Mutating a nanobody against PurS

The target is the bacterial phosphoribosylformylglycinamidine synthase subunit PurS.

Target sequence: MKARVEVMLKAGVLDPQGEAVRAALGSLGFAGVNGVRQGKVIELDLAETDAASAEATVRQMCEKLLANTVIESYRISLS

Starting nanobody, numbered sequentially along the chain: EVQLVESGGGLVEAGGSLRLSCVASGLTFSLYTMAWFRQVPGQEREFVSHIRSTTGTKYYADSVKGRFTISRDNAKNAMYLQMNELKPDDTAVYYCAATRYILNEVDVPEEYEFWGQGTQVTVSS

Predicted structure:
Amino acid sequence: MKARVEVMLKAGVLDPQGEAVRAALGSLGFAGVNGVRQGKVIELDLAETDAASAEATVRQMCEKLLANTVIESYRISLS
Amino acid sequence: EVQLVESGGGLVEAGGSLRLSCVASGLTFSLYTMAWFRQVPGQEREFVSHIRSTTGTKYYADSVKGRFTISRDNAKNAMYLQMNELKPDDTAVYYCAATRYILNEVDVPEEYEFWGQGTQVTVSS
């Protein structure tokens, strides 16, 4: 089965890369951009076919590697 | 179209019990994470309880733990909140919420995709 993991910084966490993008957009003439926040999407192709087992495993992958849960949140969809 | 409809609210004396129901159409509960939130007018929505779609794992806000029980019946496409030992502070509009995502932040209202219109619970002293 497939898992789609979306990782974003938590609300209130500083995003230096997002701020750099905001500034660059201003330099290119896009003056109305008041903020930028970036995230990542990770798509996993899993051998597992049981949804409950896949959820547990993918949650562990997020906690151990795919996200820094101190400063990032994640959400998972299984297909 | 996804619709969530809450029912079972009403007026009850302190120490009493109510059972809220949330019935869904346009989605299959076994694929969705479901939650209860509540709101007092002029305040932010407060997390009450959540149940995961796949595992059935249950989470409760500290303020209701031990008094409220979340459950679901996938055959009826329904979720329930059994509220015991009700207090005046439990007075609020109670909302059913749903998302297809498995969340690590289950108590954040912005993470939920679908919402019911709410049912009023009033606890008199």

All structures and binding effects here are computed, not measured.

Q: Round 1 tries I102L. In the nanobody's CDR3, Ile102 nestles against target Glu55, Arg59, Ile76 and Leu78, and forms a backbone hydrogen bond with Ile76. Would the swap improve predicted binding?

A: No, a setback. The variant cannot be placed reliably on the target. Leucine is similarly greasy, so isoleucine's shape and preference for an extended backbone probably matter.

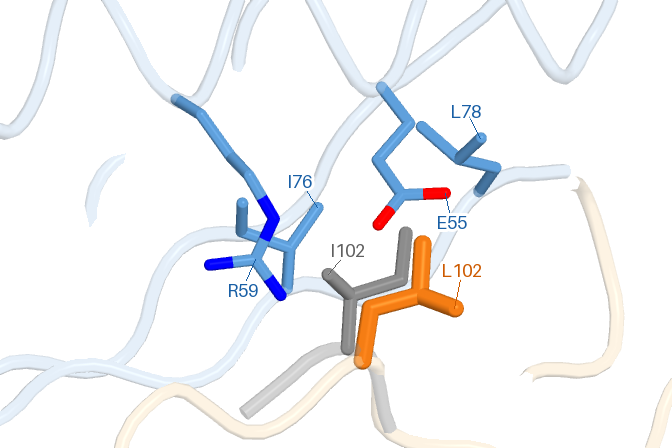
I102L beside target Glu55, Arg59, Ile76 and Leu78, with the old side chain gray, the new one orange and target residues blue. Here and below, any dashes link polar atoms that lie close in one sampled model; the discussion ignores those that don't recur across predictions.

Q: Round 2 tries Y101M/L103D in CDR3. Tyr101 rests on target Arg75 and Ser77, while Leu103 grazes target Tyr74 and Arg75. Any predicted benefit?

A: None, it is a liability, and the binding position becomes uncertain. Either losing the ring or adding a charge could be responsible.

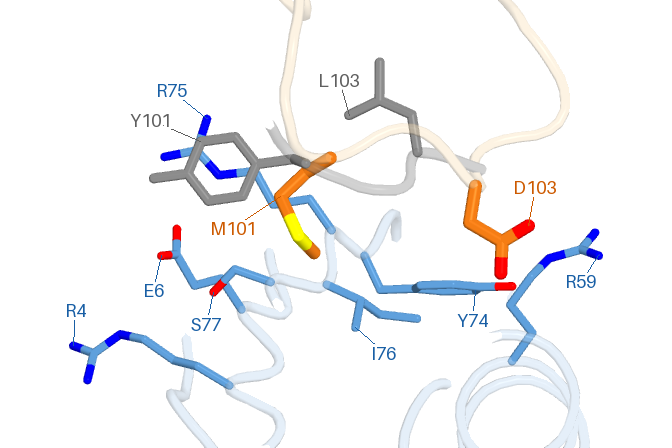
Y101M/L103D overlaid on the earlier pose, near target Tyr74, Arg75 and Ser77.

Q: Round 3 tries T55I/R100D. Thr55 in CDR2 brushes target Glu55, and Arg100 in CDR3 brushes target Ile76. Is the variant a stronger binder in the model?

A: No, weaker, with no dependable placement. Such light contacts do not explain the loss.

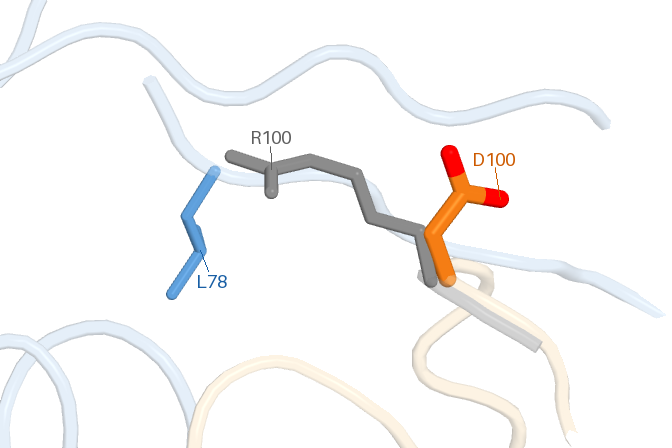
R100D overlaid on the earlier pose, near target Leu78.

Q: Round 4 tries T54R/N104T. Thr54 in CDR2 touches target Ala51 and hydrogen-bonds to target Glu55. Asn104 in CDR3 meets target Ser73 and Tyr74, bonding to the latter's backbone. What happens to predicted affinity?

A: It falls, and no clear binding arrangement emerges. Both mutations replace hydrogen-bonding residues, so either could be the cause.

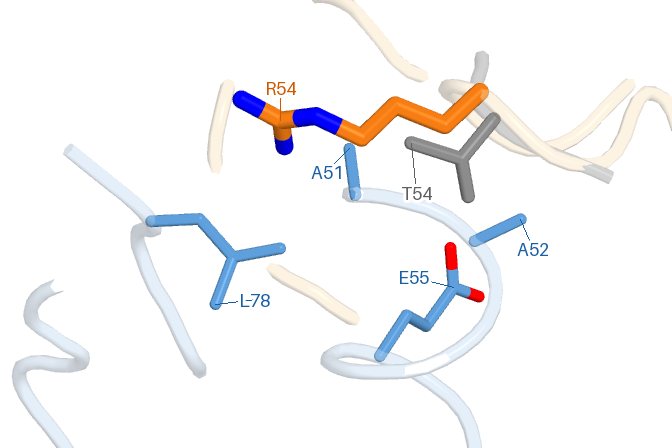
T54R overlaid on the earlier pose, near target Ala51, Ala52 and Glu55.

Q: Round 5 tries I102H/E111T in CDR3. Ile102 bridges the target's helix and strand, and Glu111 skims target Arg75. Would this improve on the working design?

A: No, a predicted setback, with uncertain placement. Polar histidine may fit poorly beside target Ile76 and Leu78, though its effect is not isolated.

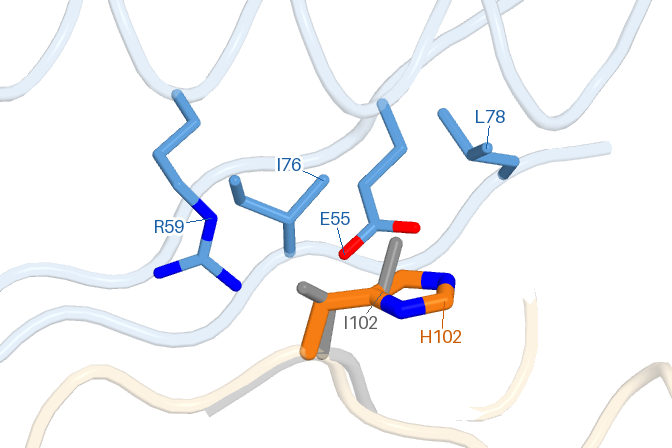
I102H beside target Glu55, Arg59, Ile76 and Leu78.

Q: Round 6 tries R100N/I102A. Arg100 just reaches target Ile76, while Ile102 lies against both Ile76 and Leu78. Any computed benefit?

A: None, it hurts, and the complex is poorly defined. Alanine probably leaves a gap, although R100N may contribute.

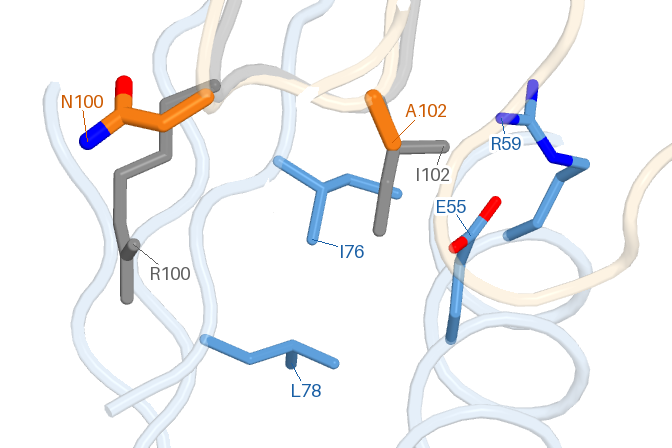
R100N/I102A near target Glu55, Arg59, Ile76 and Leu78.

Q: Round 7 tries L31K/G56V. Neither Leu31 in CDR1 nor Gly56 in CDR2 has a lasting target contact. Is the variant predicted to bind more strongly?

A: Yes, and it becomes the working design. Neither new residue makes a steady contact, though nanobody Arg52 now leans on target Arg59. The contacts leave the gain unexplained.

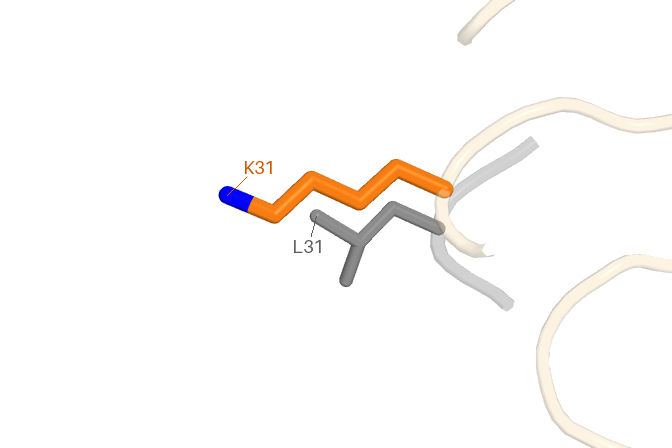
L31K, with no target residue close enough to draw.

Q: Round 8 tries N104S. Asn104 touches target Ser73 and Tyr74, and hydrogen-bonds to the Tyr74 backbone. What does this do to modelled affinity?

A: It raises it, and the mutation is kept. Ser104 retains the bonds and packing with Tyr74 but no longer rests on Ser73, while nanobody Thr55 gains a hydrogen bond to target Glu55. A smaller polar side chain may sit more easily against the strand.

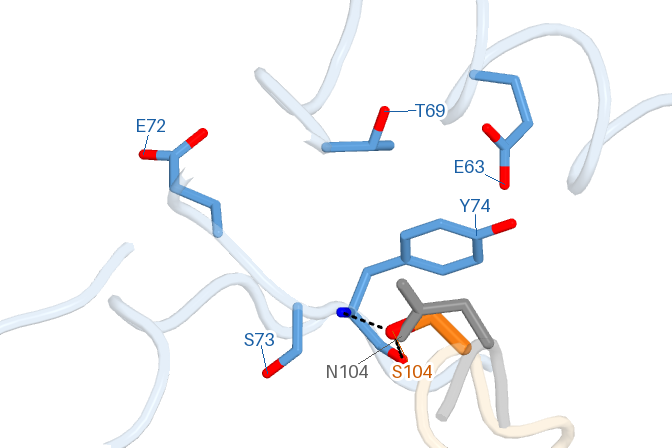
N104S near target Ser73 and Tyr74.

Q: Round 9 tries Y101W/L103F. Tyr101 lies on target Arg75 and Ser77, and Leu103 lightly meets target Tyr74 and Arg75. Would the swap improve predicted binding?

A: No, a large setback, with no trustworthy placement. Two bulkier side chains may crowd the target strand.

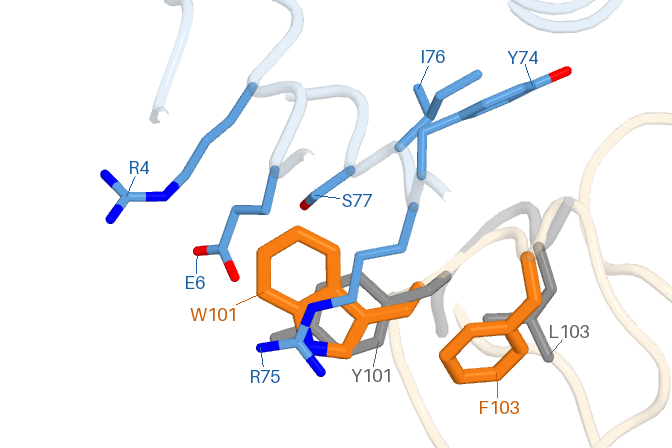
Y101W/L103F near target Tyr74, Arg75 and Ser77.

Q: Round 10 tries R52S/T57G in CDR2. Arg52 presses against target Arg59, which is also positive, and Thr57 has no steady contact. Any predicted benefit?

A: Yes, a large one, and both mutations carry forward. Ser52 hydrogen-bonds to target Glu55, which Gly57 grazes. Nanobody Val56 now settles on target Ala52 and Glu55, and Leu103 gains a backbone hydrogen bond to target Arg59. Three contacts go: nanobody Thr55 with target Glu55, Tyr101 with Ser77, and Ile102 with Arg59. Relieving charge repulsion and freeing the loop are both plausible reasons, and the pair cannot separate them.

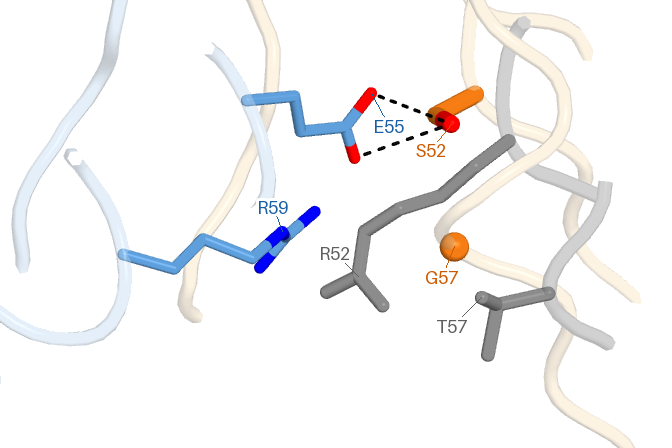
R52S/T57G near target Glu55 and Arg59.

Q: Round 11 tries G57Y/Y59D in CDR2. Gly57 brushes target Glu55, and Tyr59 brushes target Arg59. Is the variant a stronger binder in the model?

A: No, weaker. Tyr57 reaches target Glu55, Ala56 and Arg59, but Asp59 holds no contact and nanobody Val56 leaves Glu55. The new ring may disturb the loop's fit, though Y59D could also be responsible.

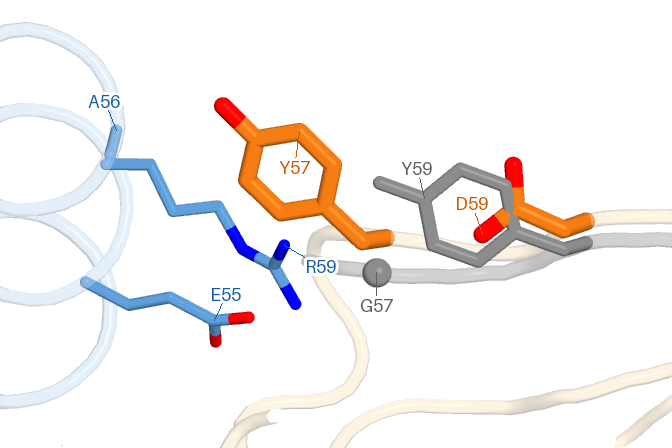
G57Y/Y59D near target Glu55, Ala56 and Arg59.

Q: Round 12 tries Y59N/S104T. Tyr59 skims target Arg59, while Ser104 touches target Tyr74 and bonds to its backbone. What happens to predicted affinity?

A: It drops sharply. Asn59 has no steady contact, and Thr104 stays on Tyr74 but loses the backbone-to-backbone bond. Nanobody Leu103 loses its bond to target Arg59, and Glu105 loses its contact with target Lys10 and its bond to Ser73. Threonine's branch may displace CDR3, which would fit round 4, but neither round tests it alone.

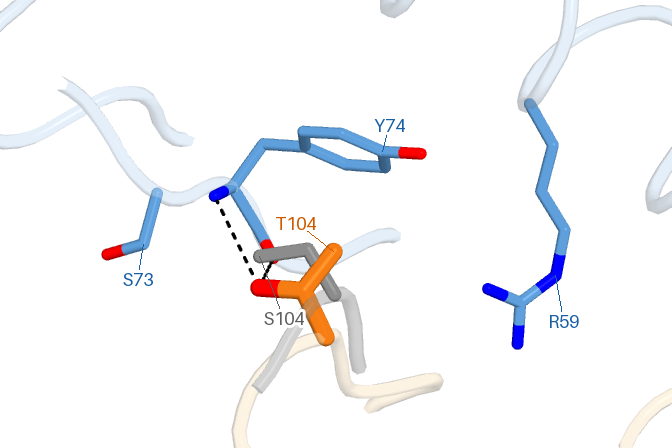
S104T near target Arg59, Ser73 and Tyr74.

Q: Round 13 tries E111I. Glu111 now forms a salt bridge with target Arg75. Would this improve on the working design?

A: No, a predicted setback. Ile111 and nanobody Leu103 lie against Arg75, and nanobody Tyr59 touches and bonds to target Arg59, but Glu105 loses its bond to target Ser73. The added contacts apparently cannot replace the charge pair.

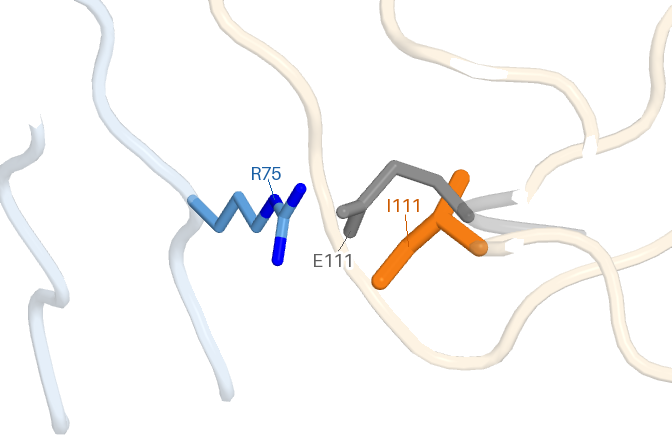
E111I beside target Arg75, with the old binder overlaid on the new pose.

Q: Round 14 tries Y59I. Tyr59 only grazes target Arg59. Any computed benefit?

A: None, it is a liability. Ile59 makes no lasting contact, nanobody Val56 leaves target Glu55, and Glu105 loses its bond to target Ser73. These losses elsewhere suggest an indirect effect on the fit.

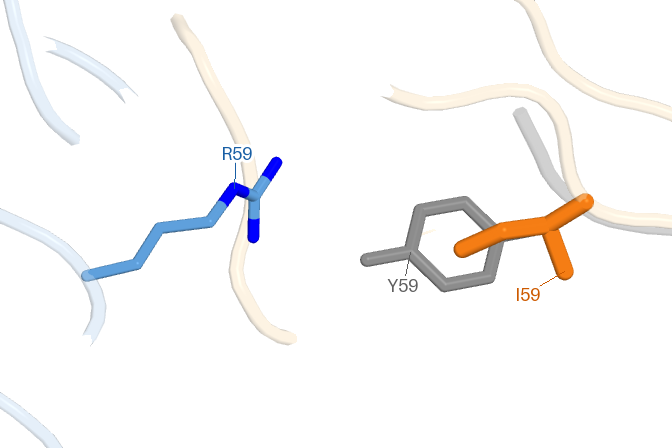
Y59I near target Arg59.

Q: Round 15 tries S52L/E105M. Ser52 hydrogen-bonds to target Glu55, while Glu105 in CDR3 touches target Lys10 and bonds to Ser73. Is the variant predicted to bind more strongly?

A: No, far more weakly. Leu52 merely brushes target Glu55 and Arg59, and Met105 keeps the packing without the bond. Nanobody Tyr101 regains target Ser77, but Thr54 loses its bond to Glu55 and Val56 leaves target Ala52 and Glu55. Both sites probably prefer polar groups, though their shares are unknown.

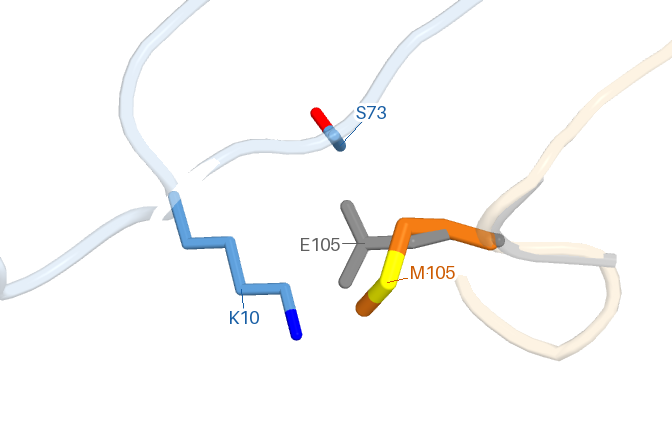
E105M beside target Lys10 and Ser73.

Q: Round 16 tries Y59L/Y101F. Tyr59 lightly meets target Arg59, and Tyr101 rests on target Arg75. What does this do to modelled affinity?

A: It leaves it about unchanged, and the working design stays. Leu59 has no steady contact, while Phe101 still rests on Arg75. The hydroxyl at 101 seems dispensable, and tyrosine at 59 appears not to be essential.

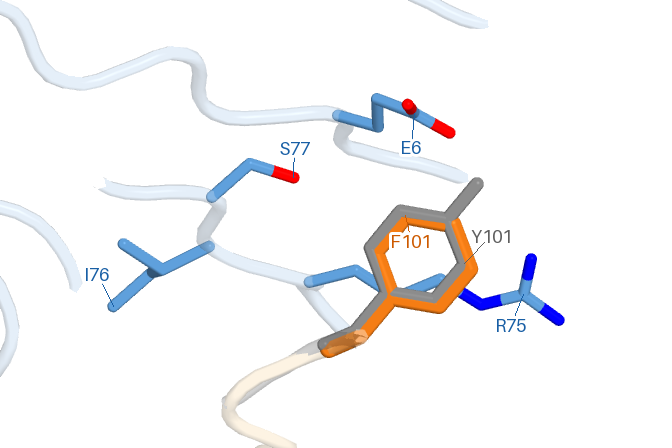
Y101F near target Glu6, Arg75, Ile76 and Ser77.

The best design is the one from round 10, carrying L31K/R52S/G56V/T57G/N104S. It has a confidently modelled interface and is predicted to bind far better than the start.

Final sequence: EVQLVESGGGLVEAGGSLRLSCVASGLTFSKYTMAWFRQVPGQEREFVSHISSTTVGKYYADSVKGRFTISRDNAKNAMYLQMNELKPDDTAVYYCAATRYILSEVDVPEEYEFWGQGTQVTVSS

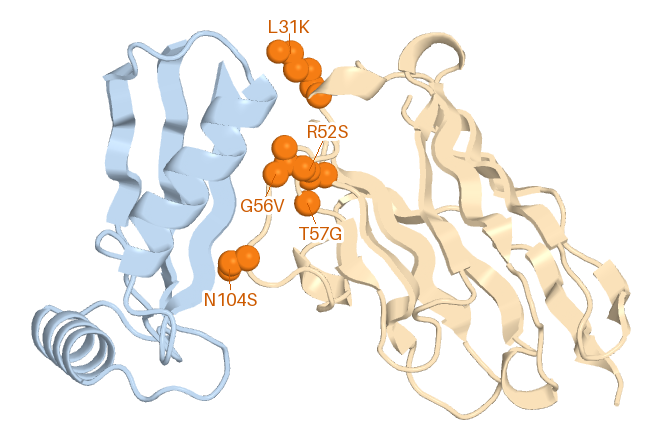
The final complex, with the target pale blue, the nanobody pale orange and the mutated side chains as orange spheres.

Against the PurS helix, the predictions favor a compact CDR2: Ser52 and Thr54 hydrogen-bonding to target Glu55, Val56 covering target Ala52 and Ala56, and glycine at 57. Along the strand, they favor a CDR3 that bonds to the target backbone, with Ile102 at Ile76 and small, polar Ser104 at Tyr74. Target Arg75 suits a tyrosine or phenylalanine at nanobody position 101 and a glutamate at 111, while target Lys10 and Ser73 suit Glu105.

The predictions disfavor replacing Ile102, even with leucine, and putting isoleucine at 59 or 111. On the less certain evidence of paired mutations, they also disfavor a positive charge beside target Arg59, bulk at nanobody positions 52, 54 and 57, larger rings at 101 and 103, and threonine at 104.